Reading a Binding Surface: One Minibinder, One Viral DHFR-Domain Protein

The patch of target covered here is a greasy strip of strand, loop and helix with charged residues around its rim. It belongs to a DHFR domain-containing protein from a virus, and the binder is a 68-residue minibinder made of helices. Every structure and every binding outcome below is a computed prediction; nothing was measured.

Target sequence: MLTIIMATAKIGNKLLFGDTSGKLPWGHIKEDMKHFMDMTEVASGRIFACSRSTYVTLPEAARKRLKPLVVVEDYNRLAEMLEAADMDLTEVVVLGGRKLIDSCIPAADHIMISEIGNVEHKDSFIYLRDETVAKLSDFEQKSTCFYFNIGGYEVVKGVPYLRQAYVLSKD
Starting binder sequence: SFRELSEEEFQAVIDEAVEKLGKDAFFDFLNVAFSLEDGDYDFAFEYLEKLPEDAKELAYKYIEIMKQ

Co-folded model of the target and the binder:
Amino acid sequence: MLTIIMATAKIGNKLLFGDTSGKLPWGHIKEDMKHFMDMTEVASGRIFACSRSTYVTLPEAARKRLKPLVVVEDYNRLAEMLEAADMDLTEVVVLGGRKLIDSCIPAADHIMISEIGNVEHKDSFIYLRDETVAKLSDFEQKSTCFYFNIGGYEVVKGVPYLRQAYVLSKD
Amino acid sequence: SFRELSEEEFQAVIDEAVEKLGKDAFFDFLNVAFSLEDGDYDFAFEYLEKLPEDAKELAYKYIEIMKQ
Repeated sequence: MLTIIMATAKIGNKLLFGDTSGKLPWGHIKEDMKHFMDMTEVASGRIFACSRSTYVTLPEAARKRLKPLVVVEDYNRLAEMLEAADMDLTEVVVLGGRKLIDSCIPAADHIMISEIGNVEHKDSFIYLRDETVAKLSDFEQKSTCFYFNIGGYEVVKGVPYLRQAYVLSKD
Repeated sequence: SFRELSEEEFQAVIDEAVEKLGKDAFFDFLNVAFSLEDGDYDFAFEYLEKLPEDAKELAYKYIEIMKQ
């Protein structure tokens, strides 16, 4: 089973993925970090994958926690490493970057998406390619969790926040 | 300075890694081995420094084969 996990912000018809600075475009969001930690629990038979650029931007604590972690640039290399391991694996969790995610989508069973609200375009922003966004239409949304809380989570105007998280699955 | 390994040579290295390493150390070793194969030496050696000792010894053995 292959699962992709990513955070995005919808700006027009595009999905914001990153920033040329290498930092998250929306900065630090505590609720999104907690959601990431919950979705990336270490388990028997679970393996994590990311690109080099994602690896170097991960906090040291995350790099130490996410084990096993393979560092690959695309799906073909990921598949070679998994095949070479010849292990009983139950799930591969792909974290990013953009090229790795795009190449993994045809093989993905699930895509877990965090949607960040109150993000406005900047010229330094890196978006998912239109071809990548089009591939997401082959998936069906199976579950949604809204994070803006009706009692304790305040949405502040102009401040980026974790709006929702949802799971896309192939039919 | 580094030669490409034949498919047989690479498979022999993989087989030794499967035999000698635990699961986590095995994938740490593969990150080094495939980075070297791709010619990404800065990343490969930087990652190698962080390997557990058994994986590091195997990575150096692999590097010595590539120098021949």

On the target, the greasy part includes I47, P68, V70, V71, M81, A85 and M87, while K67, R52 and R77 supply positive charge. The binder's helix 2 lies at the center. Its F26, F27 and F34 press into the greasy part, the side chain of N31 hydrogen-bonds to the backbone of target L69 and V71, and D28 forms a salt bridge with target K67. Binder E37 and D38 both pair with target R77, and D40 pairs with target R52. From helix 3, F43 and Y47 reach target Y55. Each variant below is made from the best design so far and compared with it.

1. Problem: Binder N31, in helix 2, hydrogen-bonds to the backbone of target L69 and V71 and rests against V70 and V71. D38, near the end of that helix, forms a salt bridge with target R77. Suppose someone swapped in N31G/D38Y. Would that be an upgrade for binding? Solution: No, a predicted downgrade, and a plain one. The model gives no trustworthy placement for G31 or Y38, so new contacts can't be read. A likely reason is that G has no side chain to replace N31's hydrogen bonds and Y has no negative charge to offer R77, though the two edits aren't separated. The starting design stays the best so far.

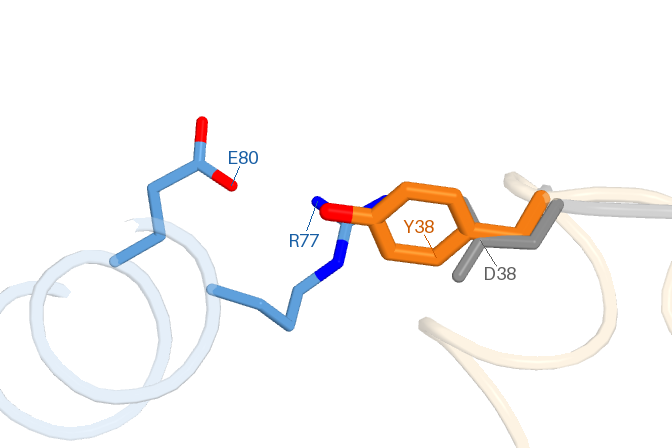
Close-up of D38Y laid onto the earlier design's pose, with the old side chain in gray, the new one in orange and target residues R77 and E80 in blue. Here and below, any dashes link polar atoms that lie close in one sampled model; the text follows the consensus of the predictions, so the two can differ.

2. Problem: Binder E37, in helix 2, forms a salt bridge with target R77, which D38 also contacts. Tell me what E37R does to affinity for the target. Solution: Raises it, by prediction, and plainly. R37 now sits near the like-charged R77 but forms a salt bridge with target E80. Meanwhile L30 loses its packing against target M81, and D40 its packing against R52. Pairing with E80 while D38 still holds R77 may be the better use of charge, though the contacts alone don't settle it. E37R is carried forward.

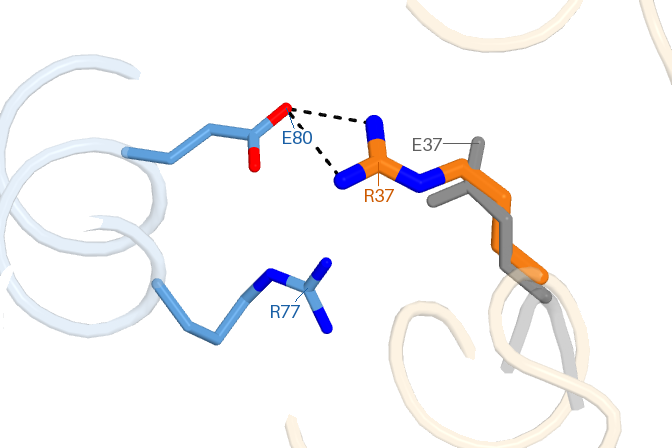
Close-up of E37R with target residues R77 and E80.

3. Problem: Three helix 2 residues change together. F27 lies against target I47, P68, V70, A85 and M87; F34 lies against R77, E80 and M81; R37 pairs with E80. Verdict on F27L/F34L/R37H? Solution: Detrimental, with a large predicted loss. None of the new side chains is placed with confidence. The likely cause is the loss of two aromatic rings from the greasy center, perhaps along with a weaker charge at position 37, but the trial can't divide the blame. The best design so far is unchanged.

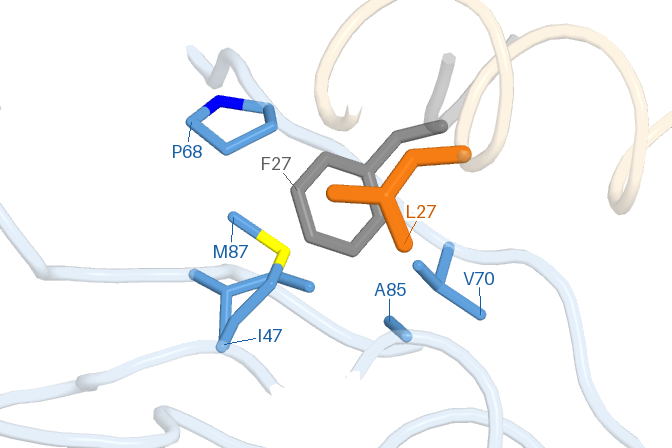
Close-up of F27L with target residues I47, P68, V70, A85 and M87.

4. Problem: In helix 2, binder D24 only grazes target P68, D28 holds K67 through a salt bridge, and F34 covers R77, E80 and M81. Should D24E/D28S/F34V be considered a gain-of-binding variant? Solution: No, it is predicted to lose binding, and by a wide margin. E24 picks up a salt bridge with K67 and L30 regains contact with M81, yet S28 has no lasting contact and V34 reaches only R77 and M81. The new charge pair at 24 apparently doesn't make up for a smaller side chain at 34 and a lost charge at 28. None of the three edits is kept.

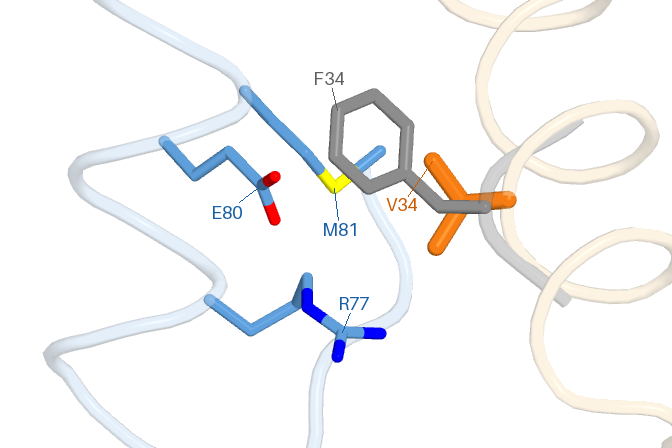
Close-up of F34V with target residues R77, E80 and M81.

5. Problem: N31 again holds the backbone of target L69 and V71, D38 pairs with R77, and F43, in helix 3, lies against R52 and V71. Would you be able to tell me whether N31W/D38Y/F43Q damages the interface between this binder and the target? Solution: Yes, binding likely suffers, and the predicted drop is large. The model can't settle on a pose for any of the three new residues. W is far bulkier than N, Y lacks D's charge, and Q is polar where F was greasy; any of these could contribute. The best design so far stands.

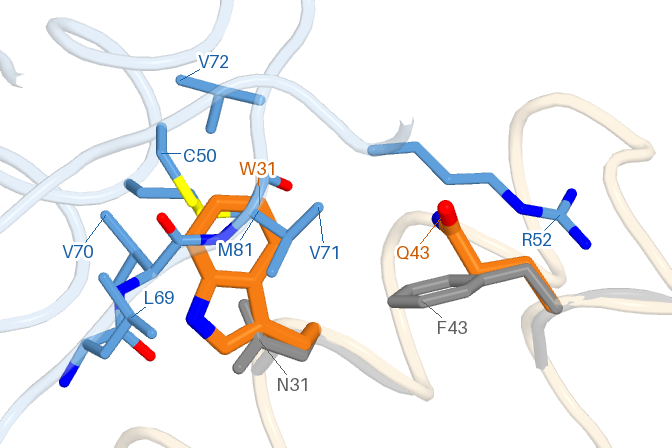
Close-up of N31W and F43Q laid onto the earlier design's pose, with target residues C50, R52, L69, V70, V71, V72 and M81.

6. Problem: I14, in helix 1, touches target A84. D38 pairs with R77, and F43 lies against R52 and V71. Does I14M/D38Q/F43M compromise binding relative to the best design so far? Solution: Yes, the model expects it to compromise binding badly. The new contacts are too uncertain to read. Q is polar but uncharged, so it can't replace D38's salt bridge, which may explain part of the loss; the shares of M14 and M43 remain unknown. All three edits are dropped.

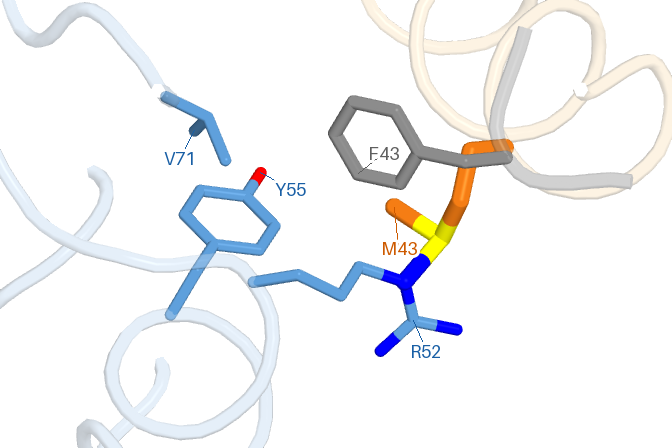
Close-up of F43M with target residues R52, Y55 and V71.

7. Problem: N31 makes its hydrogen bonds to the backbone of target L69 and V71, while K50, in helix 3, sits uncomfortably near the like-charged target R63. Suppose someone swapped in N31G/K50E. Would that be an upgrade for binding? Solution: No, a downgrade, and a large one by prediction. Neither new residue has a dependable pose. Removing the whole side chain at 31 probably costs more than easing the charge clash at 50 could return, although this variant doesn't test the edits apart. The best design so far keeps N31 and K50.

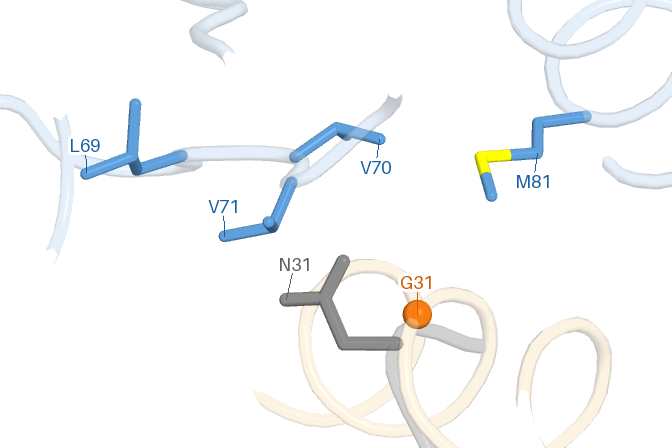
Close-up of N31G with target residues L69, V70, V71 and M81.

8. Problem: V18, in helix 1, makes only light contact with target A84; D24 does the same with P68; K50 remains near target R63. Tell me what V18K/D24A/K50E does to affinity for the target. Solution: Raises it, plainly, in the prediction. The side chain of K18 hydrogen-bonds to the backbone of target A85 and D86 and also rests on A85. A24 still only grazes P68, and E50 lightly touches Y55. The new polar contacts at 18 and the relieved charge clash at 50 are both plausible contributors, with no way here to rank them. All three edits are carried forward.

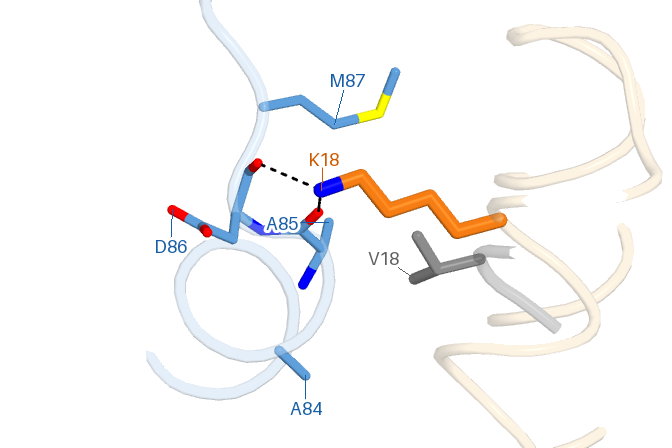
Close-up of V18K with target residues A84, A85, D86 and M87.

9. Problem: L30, in helix 2, skims target M81 and A85. F34 covers R77, E80 and M81, and D38 pairs with R77. Verdict on L30I/F34A/D38Y? Solution: Detrimental, with a large loss predicted. No new contact can be read with confidence. Cutting F34 back to a tiny A likely uncovers greasy surface, and Y38 gives up a charge; how much each matters, and whether I30 matters at all, is left open. The best design so far is unchanged.

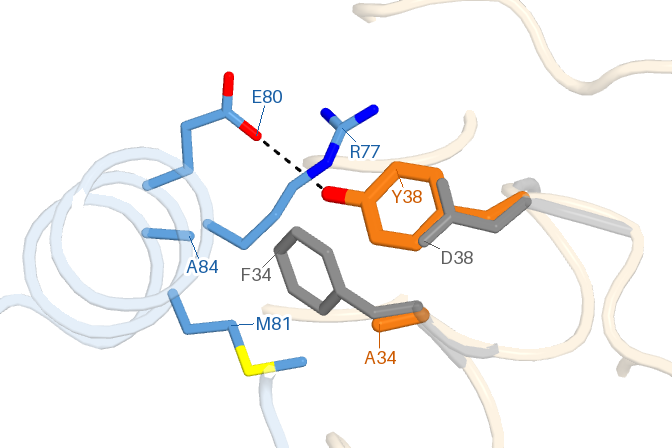
Close-up of F34A and D38Y with target residues R77, E80, M81 and A84.

10. Problem: V13, in helix 1, has no lasting contact with the target. Should V13L be considered a gain-of-binding variant? Solution: No, binding is predicted to be neutral. L13 doesn't touch the target either. F43 loses its packing against target Y55, but the overall prediction barely moves. One greasy residue replacing another away from the target would be expected to matter little. V13L is not carried forward from this trial.

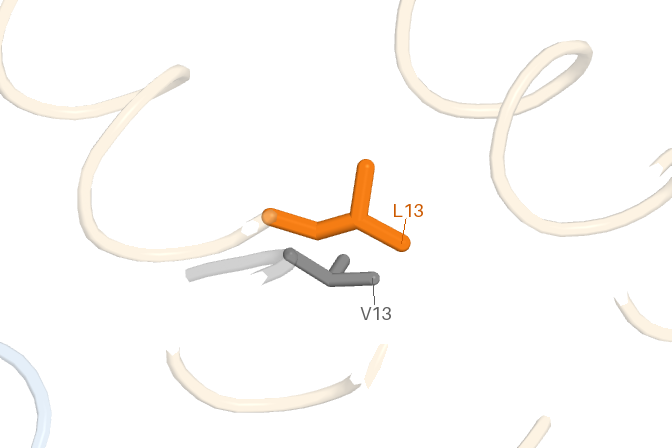
Close-up of V13L, with no target residue close enough to be drawn.

11. Problem: K18 now hydrogen-bonds to the backbone of target A85 and D86, and F34 covers R77, E80 and M81. Would you be able to tell me whether K18Y/F34G damages the interface between this binder and the target? Solution: Yes, binding likely suffers, and severely, according to the model. Neither Y18 nor G34 is placed reliably. The likeliest reason is that G leaves nothing where a large ring had covered the target, but K18's lost contacts may add to the damage. K18 and F34 both stay.

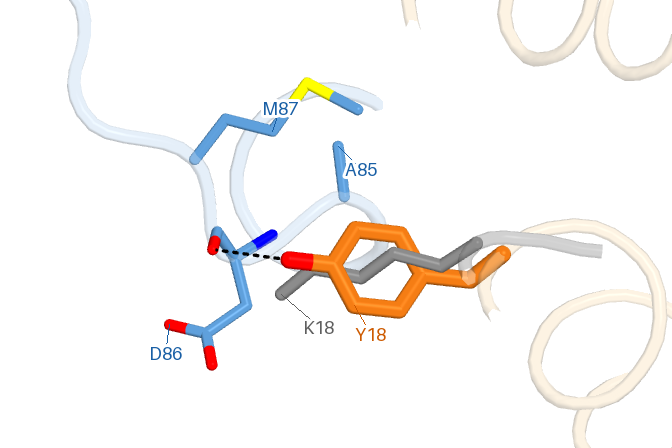
Close-up of K18Y with target residues A85, D86 and M87.

12. Problem: V13 still has no lasting target contact, while K23, at the start of helix 2, lies against target P68 and M87. Does V13L/K23I compromise binding relative to the best design so far? Solution: No, it's a predicted improvement, and a plain one. I23 keeps the contacts with P68 and M87, L13 remains clear of the target, and K18 loses its packing against A85. Since V13L alone made no real difference on this same background, the gain probably comes mostly from K23I: a greasy side chain suits P68 and M87 better than a charged one. Both edits are carried forward.

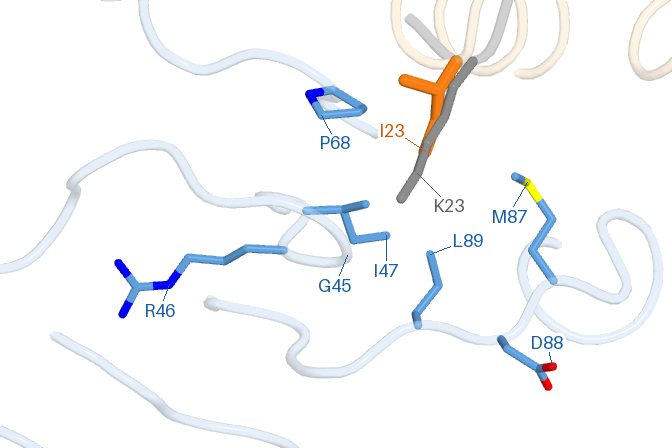
Close-up of K23I with target residues G45, R46, I47, P68, M87, D88 and L89.

13. Problem: S1, in the leading loop, L48, in helix 3, and Y62, in helix 4, have no lasting contact with the target. Suppose someone swapped in S1G/L48H/Y62M. Would that be an upgrade for binding? Solution: No, more of a wash, by prediction. The replacements don't reach the target either, and the only noted change is that K18 now also touches target M87. Edits this far from the surface probably have little direct say in binding. None is carried forward.

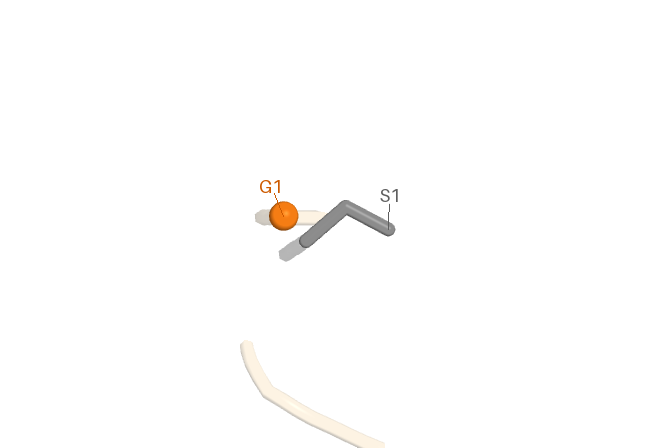
Close-up of S1G, with no target residue close enough to be drawn.

14. Problem: I14 touches target A84, A24 grazes K67 and P68, and F34 covers R77, E80, M81 and A84. Tell me what I14Y/A24V/F34L does to affinity for the target. Solution: Lowers it, and the predicted fall is large. Y14 gains a side-chain hydrogen bond to the backbone of A84, V24 settles against K67 and P68, and L30 reaches M81. Against that, L34 keeps only M81, and K18 loses its hydrogen bonds to A85 and D86. The smaller, ringless side chain at 34 is a likely culprit, though not an isolated one. The best design so far stands.

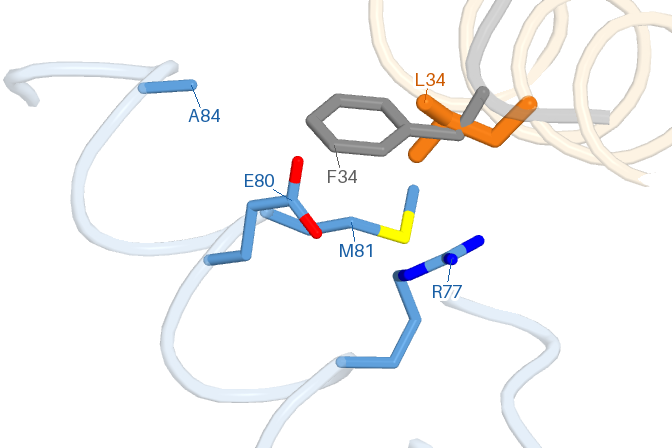
Close-up of F34L with target residues R77, E80, M81 and A84.

15. Problem: I23 lies against target P68 and M87, F26 against A85 and M87, and Y47, in helix 3, against Y55. Verdict on I23L/F26L/Y47V? Solution: Neutral, as predicted. L23 and V47 keep their predecessors' contacts, while L26 keeps A85 but gives up M87. F27 gains contact with target L82, and K18 loses its hydrogen bonds to A85 and D86. All three replacements are still greasy, which may be why the group is tolerated. They are not carried forward.

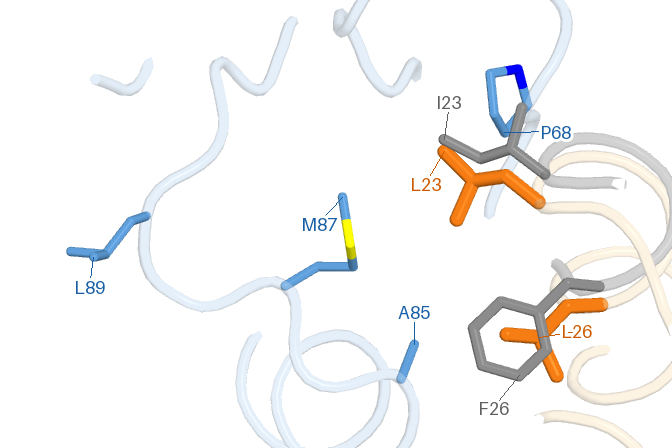
Close-up of I23L and F26L with target residues P68, A85, M87 and L89.

16. Problem: D28 pairs with target K67, and N31 hydrogen-bonds to the backbone of L69 and V71. Should D28N/N31L be considered a gain-of-binding variant? Solution: No, it is predicted to lose binding, and heavily. N28 barely meets L69, L31 keeps only V71, and I14 loses A84. N is uncharged and L can't hydrogen-bond through its side chain, so both edits plausibly hurt, in unknown proportion. D28 and N31 remain in the best design so far.

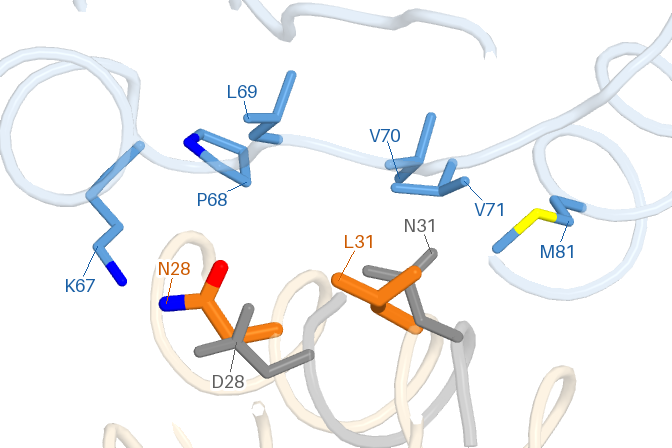
Close-up of N31L and D28N with target residues K67, P68, L69, V70, V71 and M81.

17. Problem: L30 skims target M81 and A85, while F29, in helix 2, and E57, in helix 4, have no lasting target contact. Would you be able to tell me whether F29Y/L30M/E57K damages the interface between this binder and the target? Solution: No, it likely benefits binding, with a plain predicted gain. M30 now lies firmly against M81, A84 and A85, and Q11, in helix 1, gains contact with A84. Y29 and K57 still don't touch the target. The longer, greasy M is the most visible candidate for the gain, but the three edits aren't separated. All are carried forward.

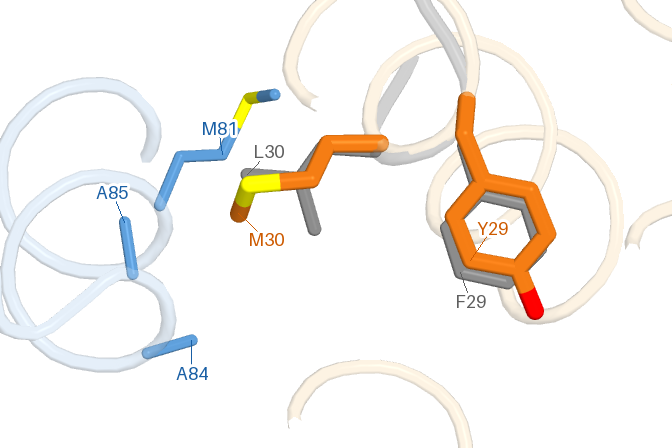
Close-up of L30M and F29Y with target residues M81, A84 and A85.

18. Problem: M30 lies against target M81, A84 and A85, while D42 and E46, in helix 3, have no lasting target contact. Does M30H/D42E/E46R compromise binding relative to the best design so far? Solution: Yes, it plainly compromises it, by prediction. Oddly, H30 keeps all three of M30's contacts and adds a side-chain hydrogen bond to the backbone of M81, and K18 also touches M87. E42 and R46 stay clear of the target. The contacts don't explain the loss. None of the edits is kept.

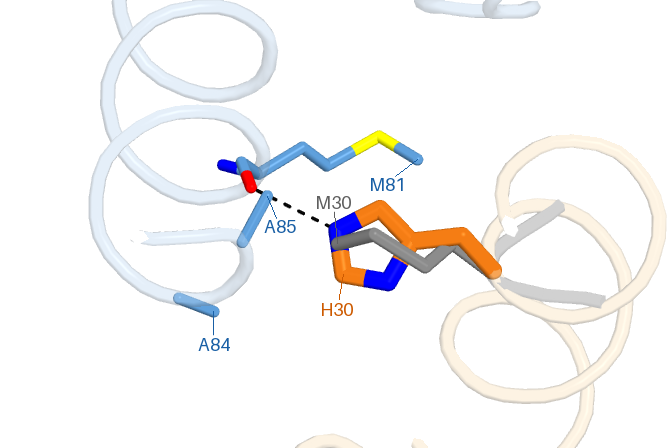
Close-up of M30H with target residues M81, A84 and A85.

The best design overall is therefore the F29Y/L30M/E57K variant, which also carries E37R, V18K, D24A, K50E, V13L and K23I. It is predicted to bind far better than the starting design.

Final binder sequence: SFRELSEEEFQALIDEAKEKLGIAAFFDYMNVAFSLRDGDYDFAFEYLEELPEDAKKLAYKYIEIMKQ

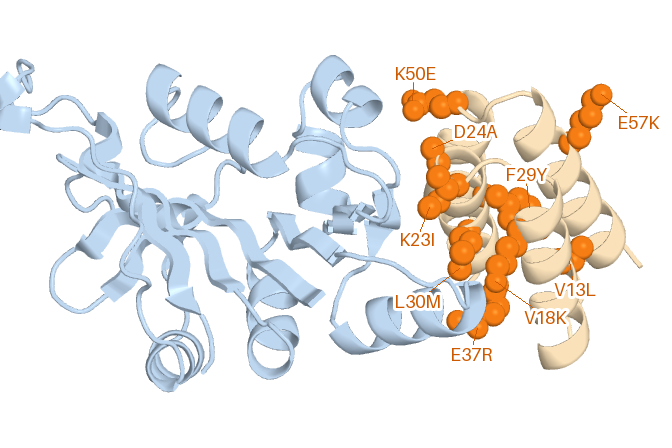
The whole final complex, with the target in pale blue, the binder in pale orange and the side chains that differ from the start as orange spheres.

What does this target want from a binder? The predictions favor a greasy, largely aromatic center on helix 2. Position 34 is the clearest case: L, V, A and G all appear in variants with large predicted losses, though always beside other edits. F27 and, on helix 3, F43 also look worth keeping, on thinner evidence. Positions 23, 26 and 47 seem more forgiving, since a group of greasy replacements there came out neutral. At 23, I is favored over K.

Around that center, the predictions favor exact polar partners. N31 suits the exposed backbone of target L69 and V71; G, W and L there all came with losses. Acids at 28 and 38 match target K67 and R77, and no uncharged replacement appeared in a successful variant. R37 complements target E80, and K18 can reach the backbone of A85 and D86. At 30, M belongs to a winning group and H to a losing one, while I14 is best left alone until its edits are tested singly.

What to avoid, then, is shrinking the ring at 34, removing the acids that face target K67 and R77, or replacing N31. A new contact is no guarantee either: several variants gained one and were still predicted to bind worse. Changes far from the surface, such as V13L, mostly leave the prediction where it was.